Q: The target is an AhpD family alkylhydroperoxidase from Actinomycetes.

Target sequence: MATDHAHAGFDVPAGSDPLGRPVDGSLLGKFIGAAFDGCTSCQDAHLTILVQDAPTTARLVELACVGVQQAMGGLPANLTDLASSDPSSREFRLLVAAGLHEGNDVMWARCAEMAPVERRAAANTAADLLVGLMS

Starting nanobody sequence: QVQLVESGGGMVQPGGSLRLSCAASGFTFSSYIMSWVRRAPGKGPEWVSYIYPGGRRKLYADSVKGRFTISRDNAKNTLYLQMNSLKPEDTALYYCARQNFFDPDDEYWGQGTQVTVSS

Folding the sequences together gives this model.
């Protein structure tokens, strides 16, 4: 059995899905902790679970957006421009644009409509932003 | 149980220096924003400085920029404040505080260490 890397888990409030679906704050804390420590194997293990959990993925995207808004005084256009060649994933930008222009409940619904591979791309972008903000 | 224990305060003349320390225990130190807050006589609390979990991103109140340096040693669970060019206006009780990046209402303070700057 491979040794589990004991990462500092972050205490992440579960928040509220607009549709009342459960959000796994503990999984978010573990995923963010693995990403923060740069442990790609643990990050990927948590991500495999996360991508099947649409409300928890939407919460992660929401946390990244809130963090960027607080740090920069708003969301930069490159995080919402679907035509951008920005390094952020298109899937992440799609969700952020939905939240900004159509409402937070629409962002959560759009995340639920995504395939797991699309949620994976959005989640990886969200983690990269959060790690950068917490460095 | 969370503990934050500040030390390093004392009396110093204007222009002097002090280094404050905060020993943390009972929680995962490296996962939290750490901050220094001060309370001068007759005044409410004033934010002094923040340091993000990674130790690279730091913020300072305008009144202390260029004079104070915040740092952390995540391996030793210790927060620091280097205070140079001290002024009488810096006289205050200095608190170490822990803040959750994801929950602004999740905040814990130590008991503080007194810094007195006078001739």
């Amino acid at each position: 059995m491979a040794t589990d890397h004991a990462h500092a888990g972050f205490d992440v409030p579960a928040g509220s899905d607009p549709l009342g679906r459960p959000v796994d704050g503990s999984l978010l804390g573990k995923f963010i902790g693995a990403a923060f420590d740069g442990c790609t194997s643990c990050q990927d293990a948590h991500l495999t679970i996360l991508v099947q959990d649409a409300p928890t993925t939407a919460r992660l995207v929401e946390l990244a957006c809130v963090g960027v808004q607080q740090a920069m005084g708003g969301l930069p256009a490159n995080l919402t421009d679907l035509a951008s060649s920005d390094p952020s994933s298109r899937e992440f930008r799609l969700l952020v644009a939905a939240g900004l222009h159509e409402g937070n409940d629409v962002m959560w619904a759009r995340c639920a409509e995504m395939a797991p591979v699309e949620r994976r791309a959005a989640a990886n972008t969200a983690a990269d932003l959060l790690v950068g903000l917490m460095s | 149980q969370v503990q934050l224990v500040e030390s390093g305060g004392g009396m110093v003349q204007p222009g002097g220096s002090l280094r404050l320390s905060c020993a943390a225990s009972g929680f995962t130190f490296s996962s939290y924003i750490m901050s220094w807050v001060r309370r001068a006589p007759g005044k409410g609390p004033e934010w002094v400085s923040y340091i993000y979990p990674g130790g690279r991103r730091k913020l300072y109140a305008d009144s202390v920029k260029g004079r104070f340096t915040i740092s952390r040693d995540n391996a030793k669970n210790t927060l620091y404040l280097q205070m140079n060019s001290l002024k009488p206006e810096d006289t205050a009780l200095y608190y170490c505080a822990r803040q959750n990046f994801f929950d602004p209402d999740d905040e814990y303070w130590g008991q503080g260490t007194q810094v007195t700057v006078s001739s």

A: All structures and effects described here are a model's predictions, unverified by experiment.

Q: Taking the starting nanobody as the reference, is there any binding penalty from S to D at position 31?

A: Yes, a large predicted penalty. In the reference, S31 in CDR1 rests against the target's F10, whereas the mutant has no reliable bound position. A carboxylate is probably costly to strip of water beside that aromatic ring.

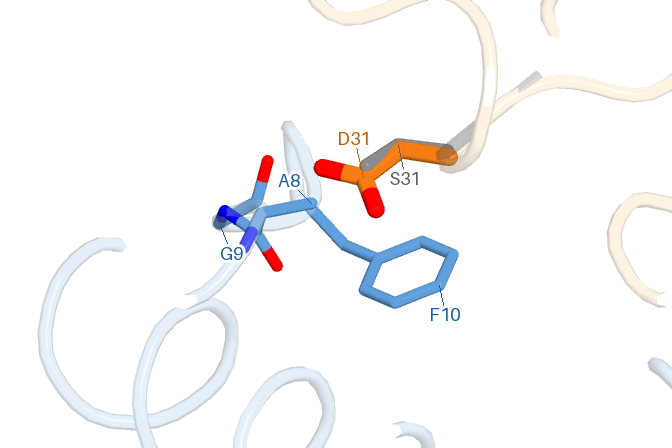
S to D at position 31 near target A8, G9 and F10, with the old side chain gray, the new one orange and target residues blue. Throughout, dashed lines are the polar contacts of just the one model drawn; the text counts only contacts that most of the models share.

Q: Does F to I at position 102 compromise recognition of the target?

A: Yes, predicted recognition is badly compromised. F102 in CDR3 nestles among the target's F10, V12, I32, L63, L130 and M134. Isoleucine is also hydrophobic but gives no convincing complex, suggesting that this patch needs the ring's shape.

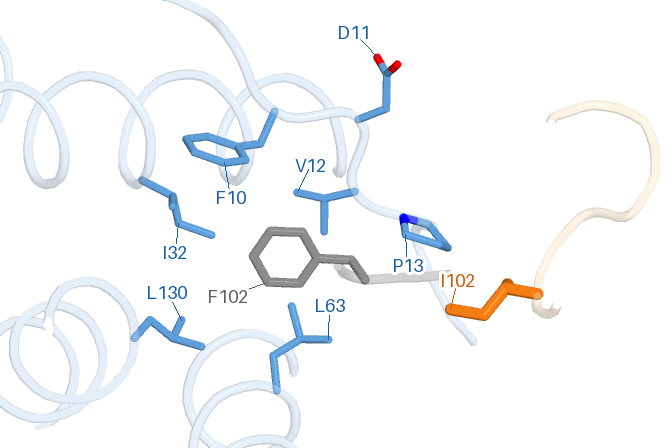
F to I at position 102, with target F10, V12, I32, L63 and L130.

Q: Briefly: F to Y at position 102 and binding?

A: It greatly impairs predicted binding. Tyrosine keeps the ring, yet the mutant cannot be placed with confidence. Its added hydroxyl may be unwelcome among those nonpolar neighbours.

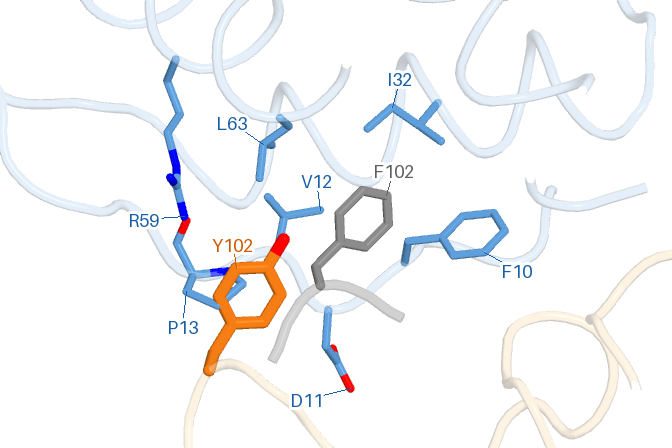
F to Y at position 102, with target F10, V12, I32 and L63.

Q: What is the expected effect of F to M at position 101?

A: It is expected to enhance binding, and this mutant becomes the reference. F101 in CDR3 touches target L130, L133 and M134; methionine keeps the latter two. In CDR1, T28 gains backbone and side-chain hydrogen bonds to target D11, and S31 bonds to D11's backbone. Meanwhile, the binder's N100 loses its bond to D11, Y52 eases off target M134, and F102 leaves target V12. The flexible methionine may let the nanobody settle with CDR1 better engaged.

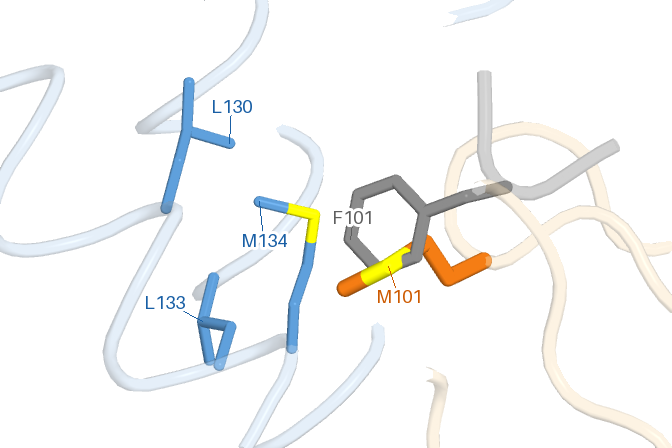
F to M at position 101, with target L130, L133 and M134.

Q: Is S to D at position 30 favourable or unfavourable for binding?

A: Strongly unfavourable, the model predicts. S30 in CDR1 only grazes target A8 and F36, so lost contacts hardly explain why no dependable complex emerges. A negative charge may suit this spot poorly.

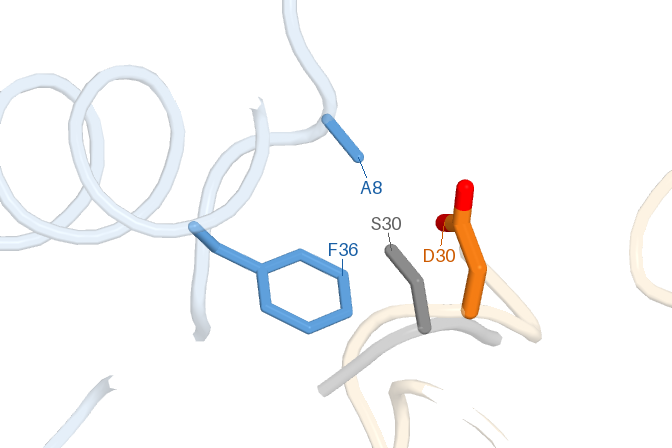
S to D at position 30, with target A8 and F36.

Q: Any binding penalty from F to L at position 102?

A: Yes, a heavy one is predicted. In the current reference, F102 lies against target F10, P13, L63, V66, G67 and L130. Leucine yields no trustworthy placement, perhaps because its smaller, branched side chain cannot cover that surface.

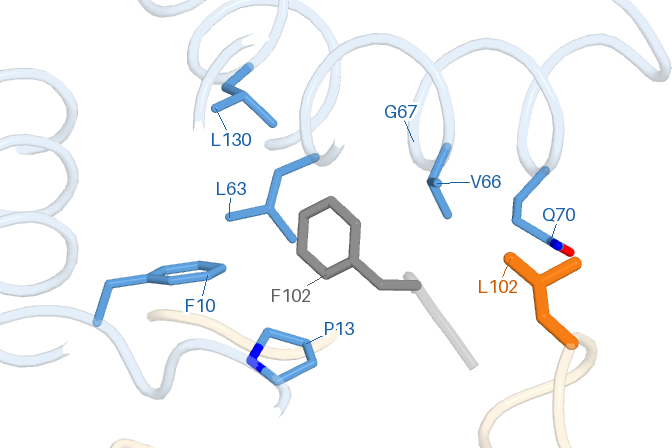
F to L at position 102, with target F10, P13, L63, V66 and L130.

Q: Is recognition compromised by combining Y to T at position 52, R to H at position 57 and F to W at position 102?

A: Yes, severely in the prediction, with no clear binding mode. In CDR2, Y52 skims target L133, M134 and S135, while R57 hydrogen-bonds to the backbone of target G132, L133 and S135. Histidine may lack arginine's reach, and tryptophan may crowd the site F102 occupies, but the blame cannot be assigned to one mutation.

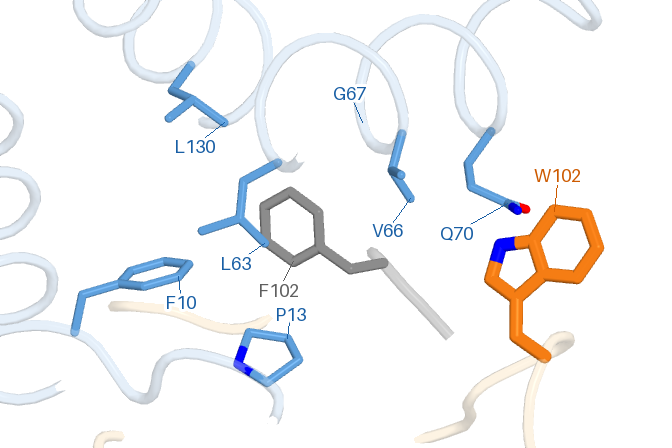
F to W at position 102, with target F10, P13, L63 and L130.

Q: Briefly: N to R at position 100 and binding?

A: It sharply impairs modelled binding. N100 in CDR3 merely brushes target P13, and the mutant has no credible docking. The contacts do not explain this, though arginine's bulk could disturb the loop carrying M101 and F102.

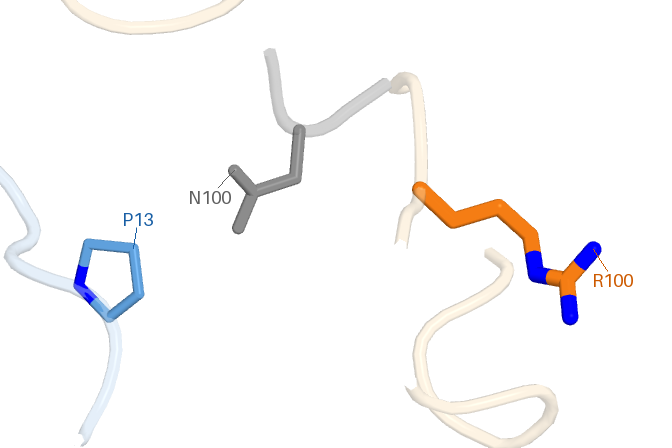
N to R at position 100, with target P13.

Q: In short, what should I expect from R to M at position 57?

A: Expect much weaker binding, with no well-defined complex. Methionine could in principle keep the backbone bond to target S135, but its side chain cannot donate arginine's hydrogen bonds to target G132 and L133. Losing those, or the positive charge near the target chain's end, may be responsible.

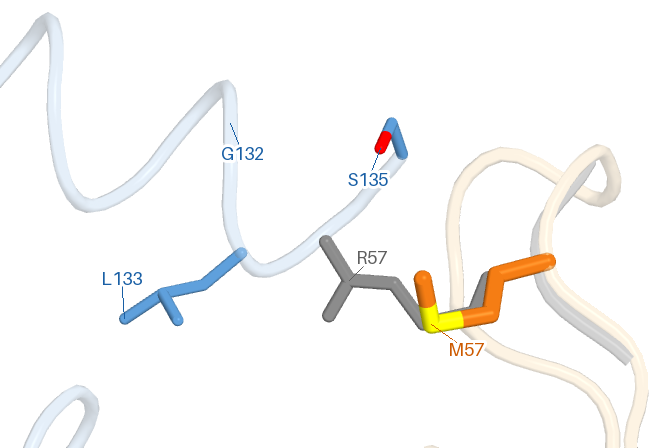
R to M at position 57, with target G132, L133 and S135.

Q: Are T to N at position 28, S to V at position 31 and R to H at position 56 together favourable or unfavourable?

A: Very unfavourable for predicted binding, leaving the placement uncertain. T28 and S31 hydrogen-bond to target D11 and touch target A8 and F10, respectively. R56 in CDR2 lies against target S135, their backbones bonded. Valine removes serine's hydroxyl, a plausible cost, although the other mutations may contribute.

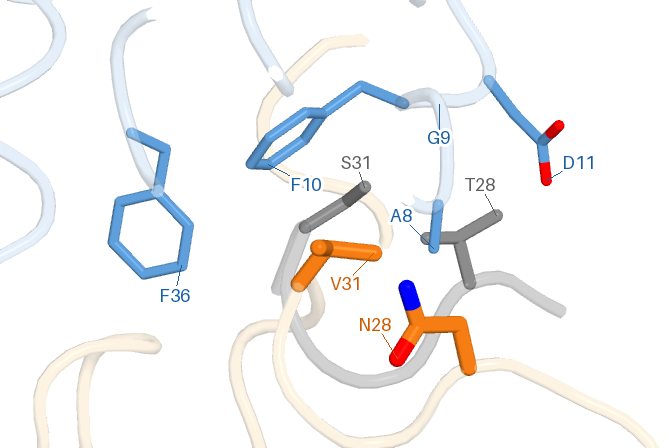
S to V at position 31 and T to N at position 28, with target A8, F10 and D11.

Q: Any binding penalty from F to N at position 102?

A: Yes, a severe computed penalty, and no reliable complex. A small polar amide is probably a poor substitute for a ring lying against target L63, V66 and L130.

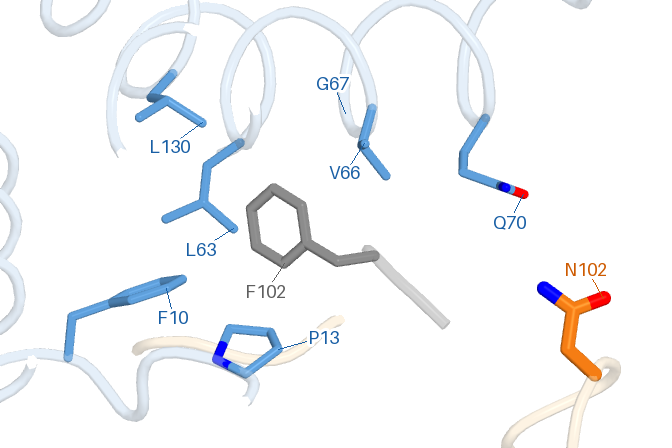
F to N at position 102, with target P13, L63, V66 and L130.

Q: Does M to V at position 101 compromise recognition?

A: Yes, modelled recognition suffers greatly, and no convincing fit emerges. M101 reaches target L133 and M134. Valine is shorter and branches near the backbone, so it may fall short of them.

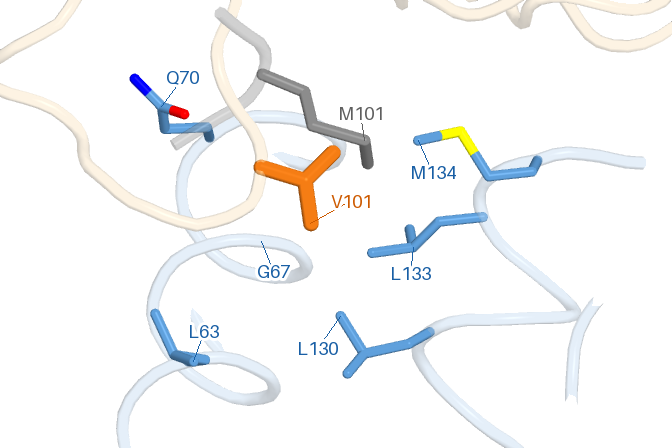
M to V at position 101, with target L130, L133 and M134.

Q: Briefly, what about T to V at position 28, P to L at position 53 and M to F at position 101?

A: Together they greatly impair predicted binding and leave the complex unresolved. Valine lacks the hydroxyl T28 offers target D11, and leucine replaces a CDR2 proline seated against target F36 and M134. Restoring F101 also undoes the earlier gain. Their separate shares here are unknown.

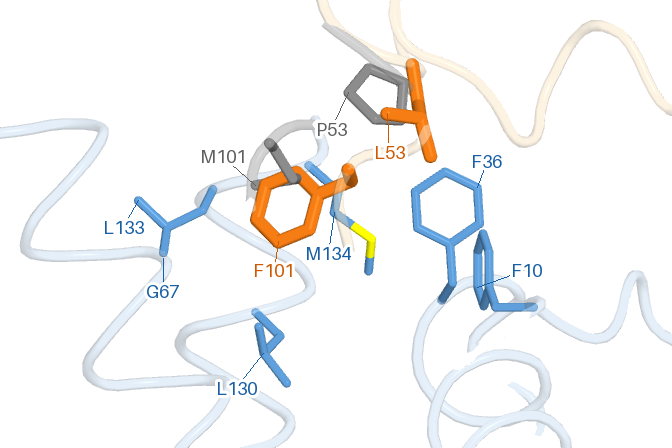
M to F at position 101 and P to L at position 53, with target F36, L133 and M134.

Q: What is the expected effect of T to Y at position 28, S to F at position 30 and Y to I at position 52?

A: They are expected to diminish binding drastically, with no dependable placement. S30 and Y52 make only glancing contact, whereas T28 bonds to target D11. Two new rings might crowd CDR1, but no mutation is isolated.

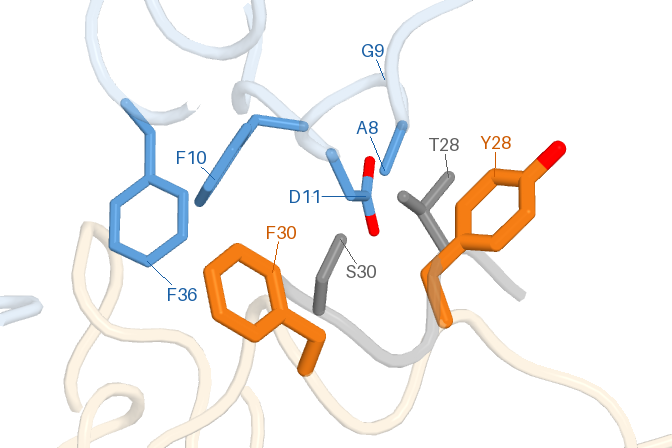
T to Y at position 28 and S to F at position 30, with target A8, D11 and F36.

Q: State whether G to K at position 54 is favourable or unfavourable for binding.

A: Favourable in the prediction, so it joins M101 in the reference. G54 in CDR2 offers just a backbone hydrogen bond to target M134. Lysine keeps it, lies along target F36, M134 and S135, and bonds to F36's backbone. Its long hydrocarbon stem and polar tip seem to suit that mixed surface. The binder's S30 also settles against F36, although R57 loses its bonds to target G132 and L133.

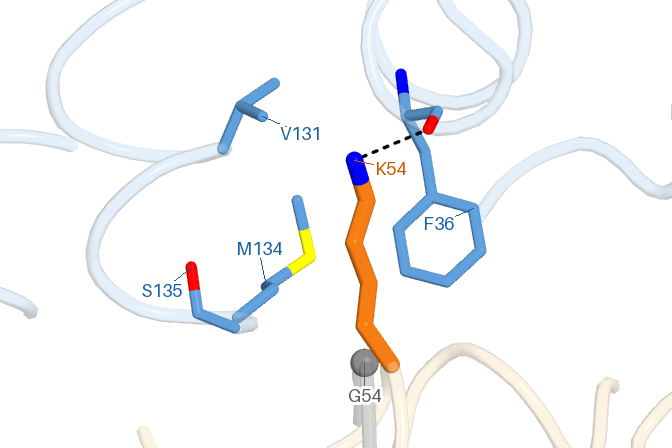
G to K at position 54, with target F36, M134 and S135.

Q: Any binding penalty from S to R at position 30?

A: Yes, a predicted penalty. Arginine keeps serine's contact with target F36, adds contact with A8, bonds to the backbones of A8 and G33, and forms a salt bridge with target D37. The binder's D103 also meets target P13. However, T28 loses target A8, and F102 loses target V66 and G67. That lost packing may outweigh the polar gains.

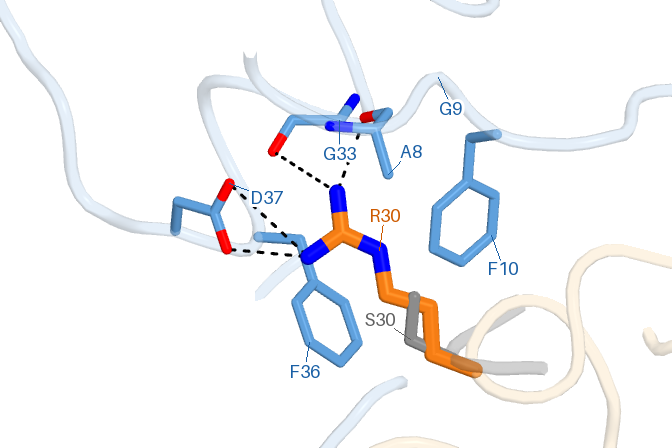
S to R at position 30, with target A8, G33, F36 and D37.

Q: Do S to I at position 30, P to Q at position 53 and R to K at position 57 compromise recognition?

A: No, predicted recognition improves, and all three enter the reference. Where serine meets target F36, isoleucine covers A8, F10 and F36. Q53 keeps proline's contacts with target F36 and M134 and adds a backbone bond to M134. K57 retains the positive charge and the backbone bond to target S135, and now rests against it too. Elsewhere, the binder's P104 gains target Q70, T28 loses target A8, and F102 loses target F10 and V66. Better nonpolar coverage may help, but the credit belongs to the set.

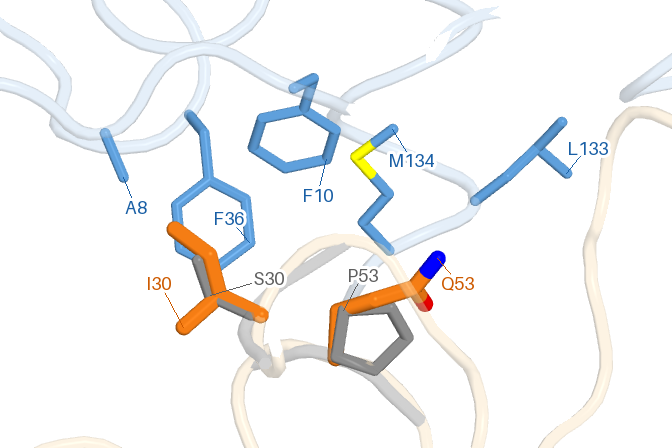
S to I at position 30 and P to Q at position 53, with target A8, F10, F36 and M134.

Q: Briefly: I to R at position 30 and binding?

A: It impairs predicted binding, so I30 stays. Arginine keeps target A8 and F36 and pairs with D37, but gives up F10. The binder's T28 and S31 lose their hydrogen bonds to target D11. New contacts from T28, S31 and Y52 to target A8, G9 and M134, respectively, apparently do not compensate.

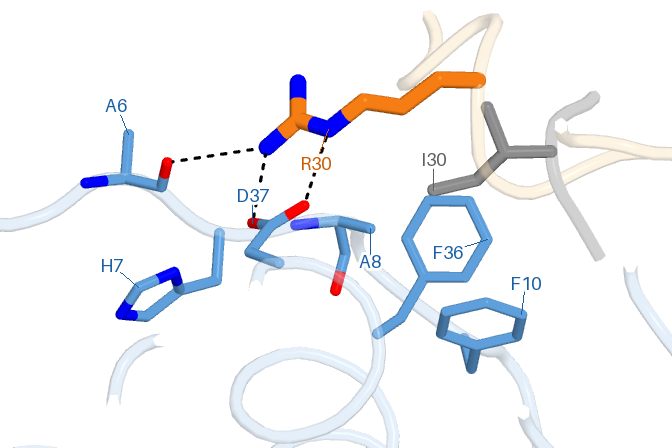
I to R at position 30, with target A8, F10, F36 and D37.

Q: Which design is best overall?

A: The one carrying I30, Q53, K54, K57 and M101. It is predicted to bind far better than the start, with a confidently modelled interface.

Final sequence: QVQLVESGGGMVQPGGSLRLSCAASGFTFISYIMSWVRRAPGKGPEWVSYIYQKGRKKLYADSVKGRFTISRDNAKNTLYLQMNSLKPEDTALYYCARQNMFDPDDEYWGQGTQVTVSS

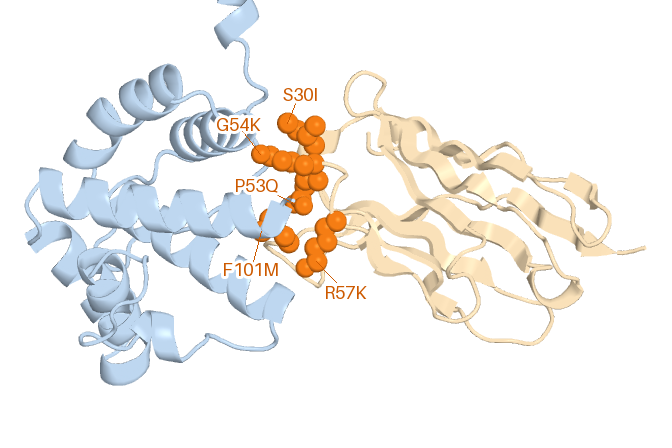
The final complex, with the target pale blue, the binder pale orange and side chains that differ from the start as orange spheres.

Q: What does this target want from a binder?

A: In CDR3, the predictions favour phenylalanine at 102 against target P13, L63 and L130, and flexible methionine at 101 against L133 and M134, with the loop's backbone bonding to target Q70. In CDR1, they favour hydroxyl-bearing T28, S31 and Y32 around target D11. In CDR2, they favour backbone bonds from positions 53, 54, 56 and 57 to target M134 and S135, with lysine at 54 reaching F36. Nonpolar I30, Q53 and positively charged K57 are supported as a group.

They argue against replacing F102, even conservatively, and against valine at 101, methionine at 57, aspartate at 30 or 31, and arginine at 100. Arginine at 30 is also disfavoured, despite its salt bridge.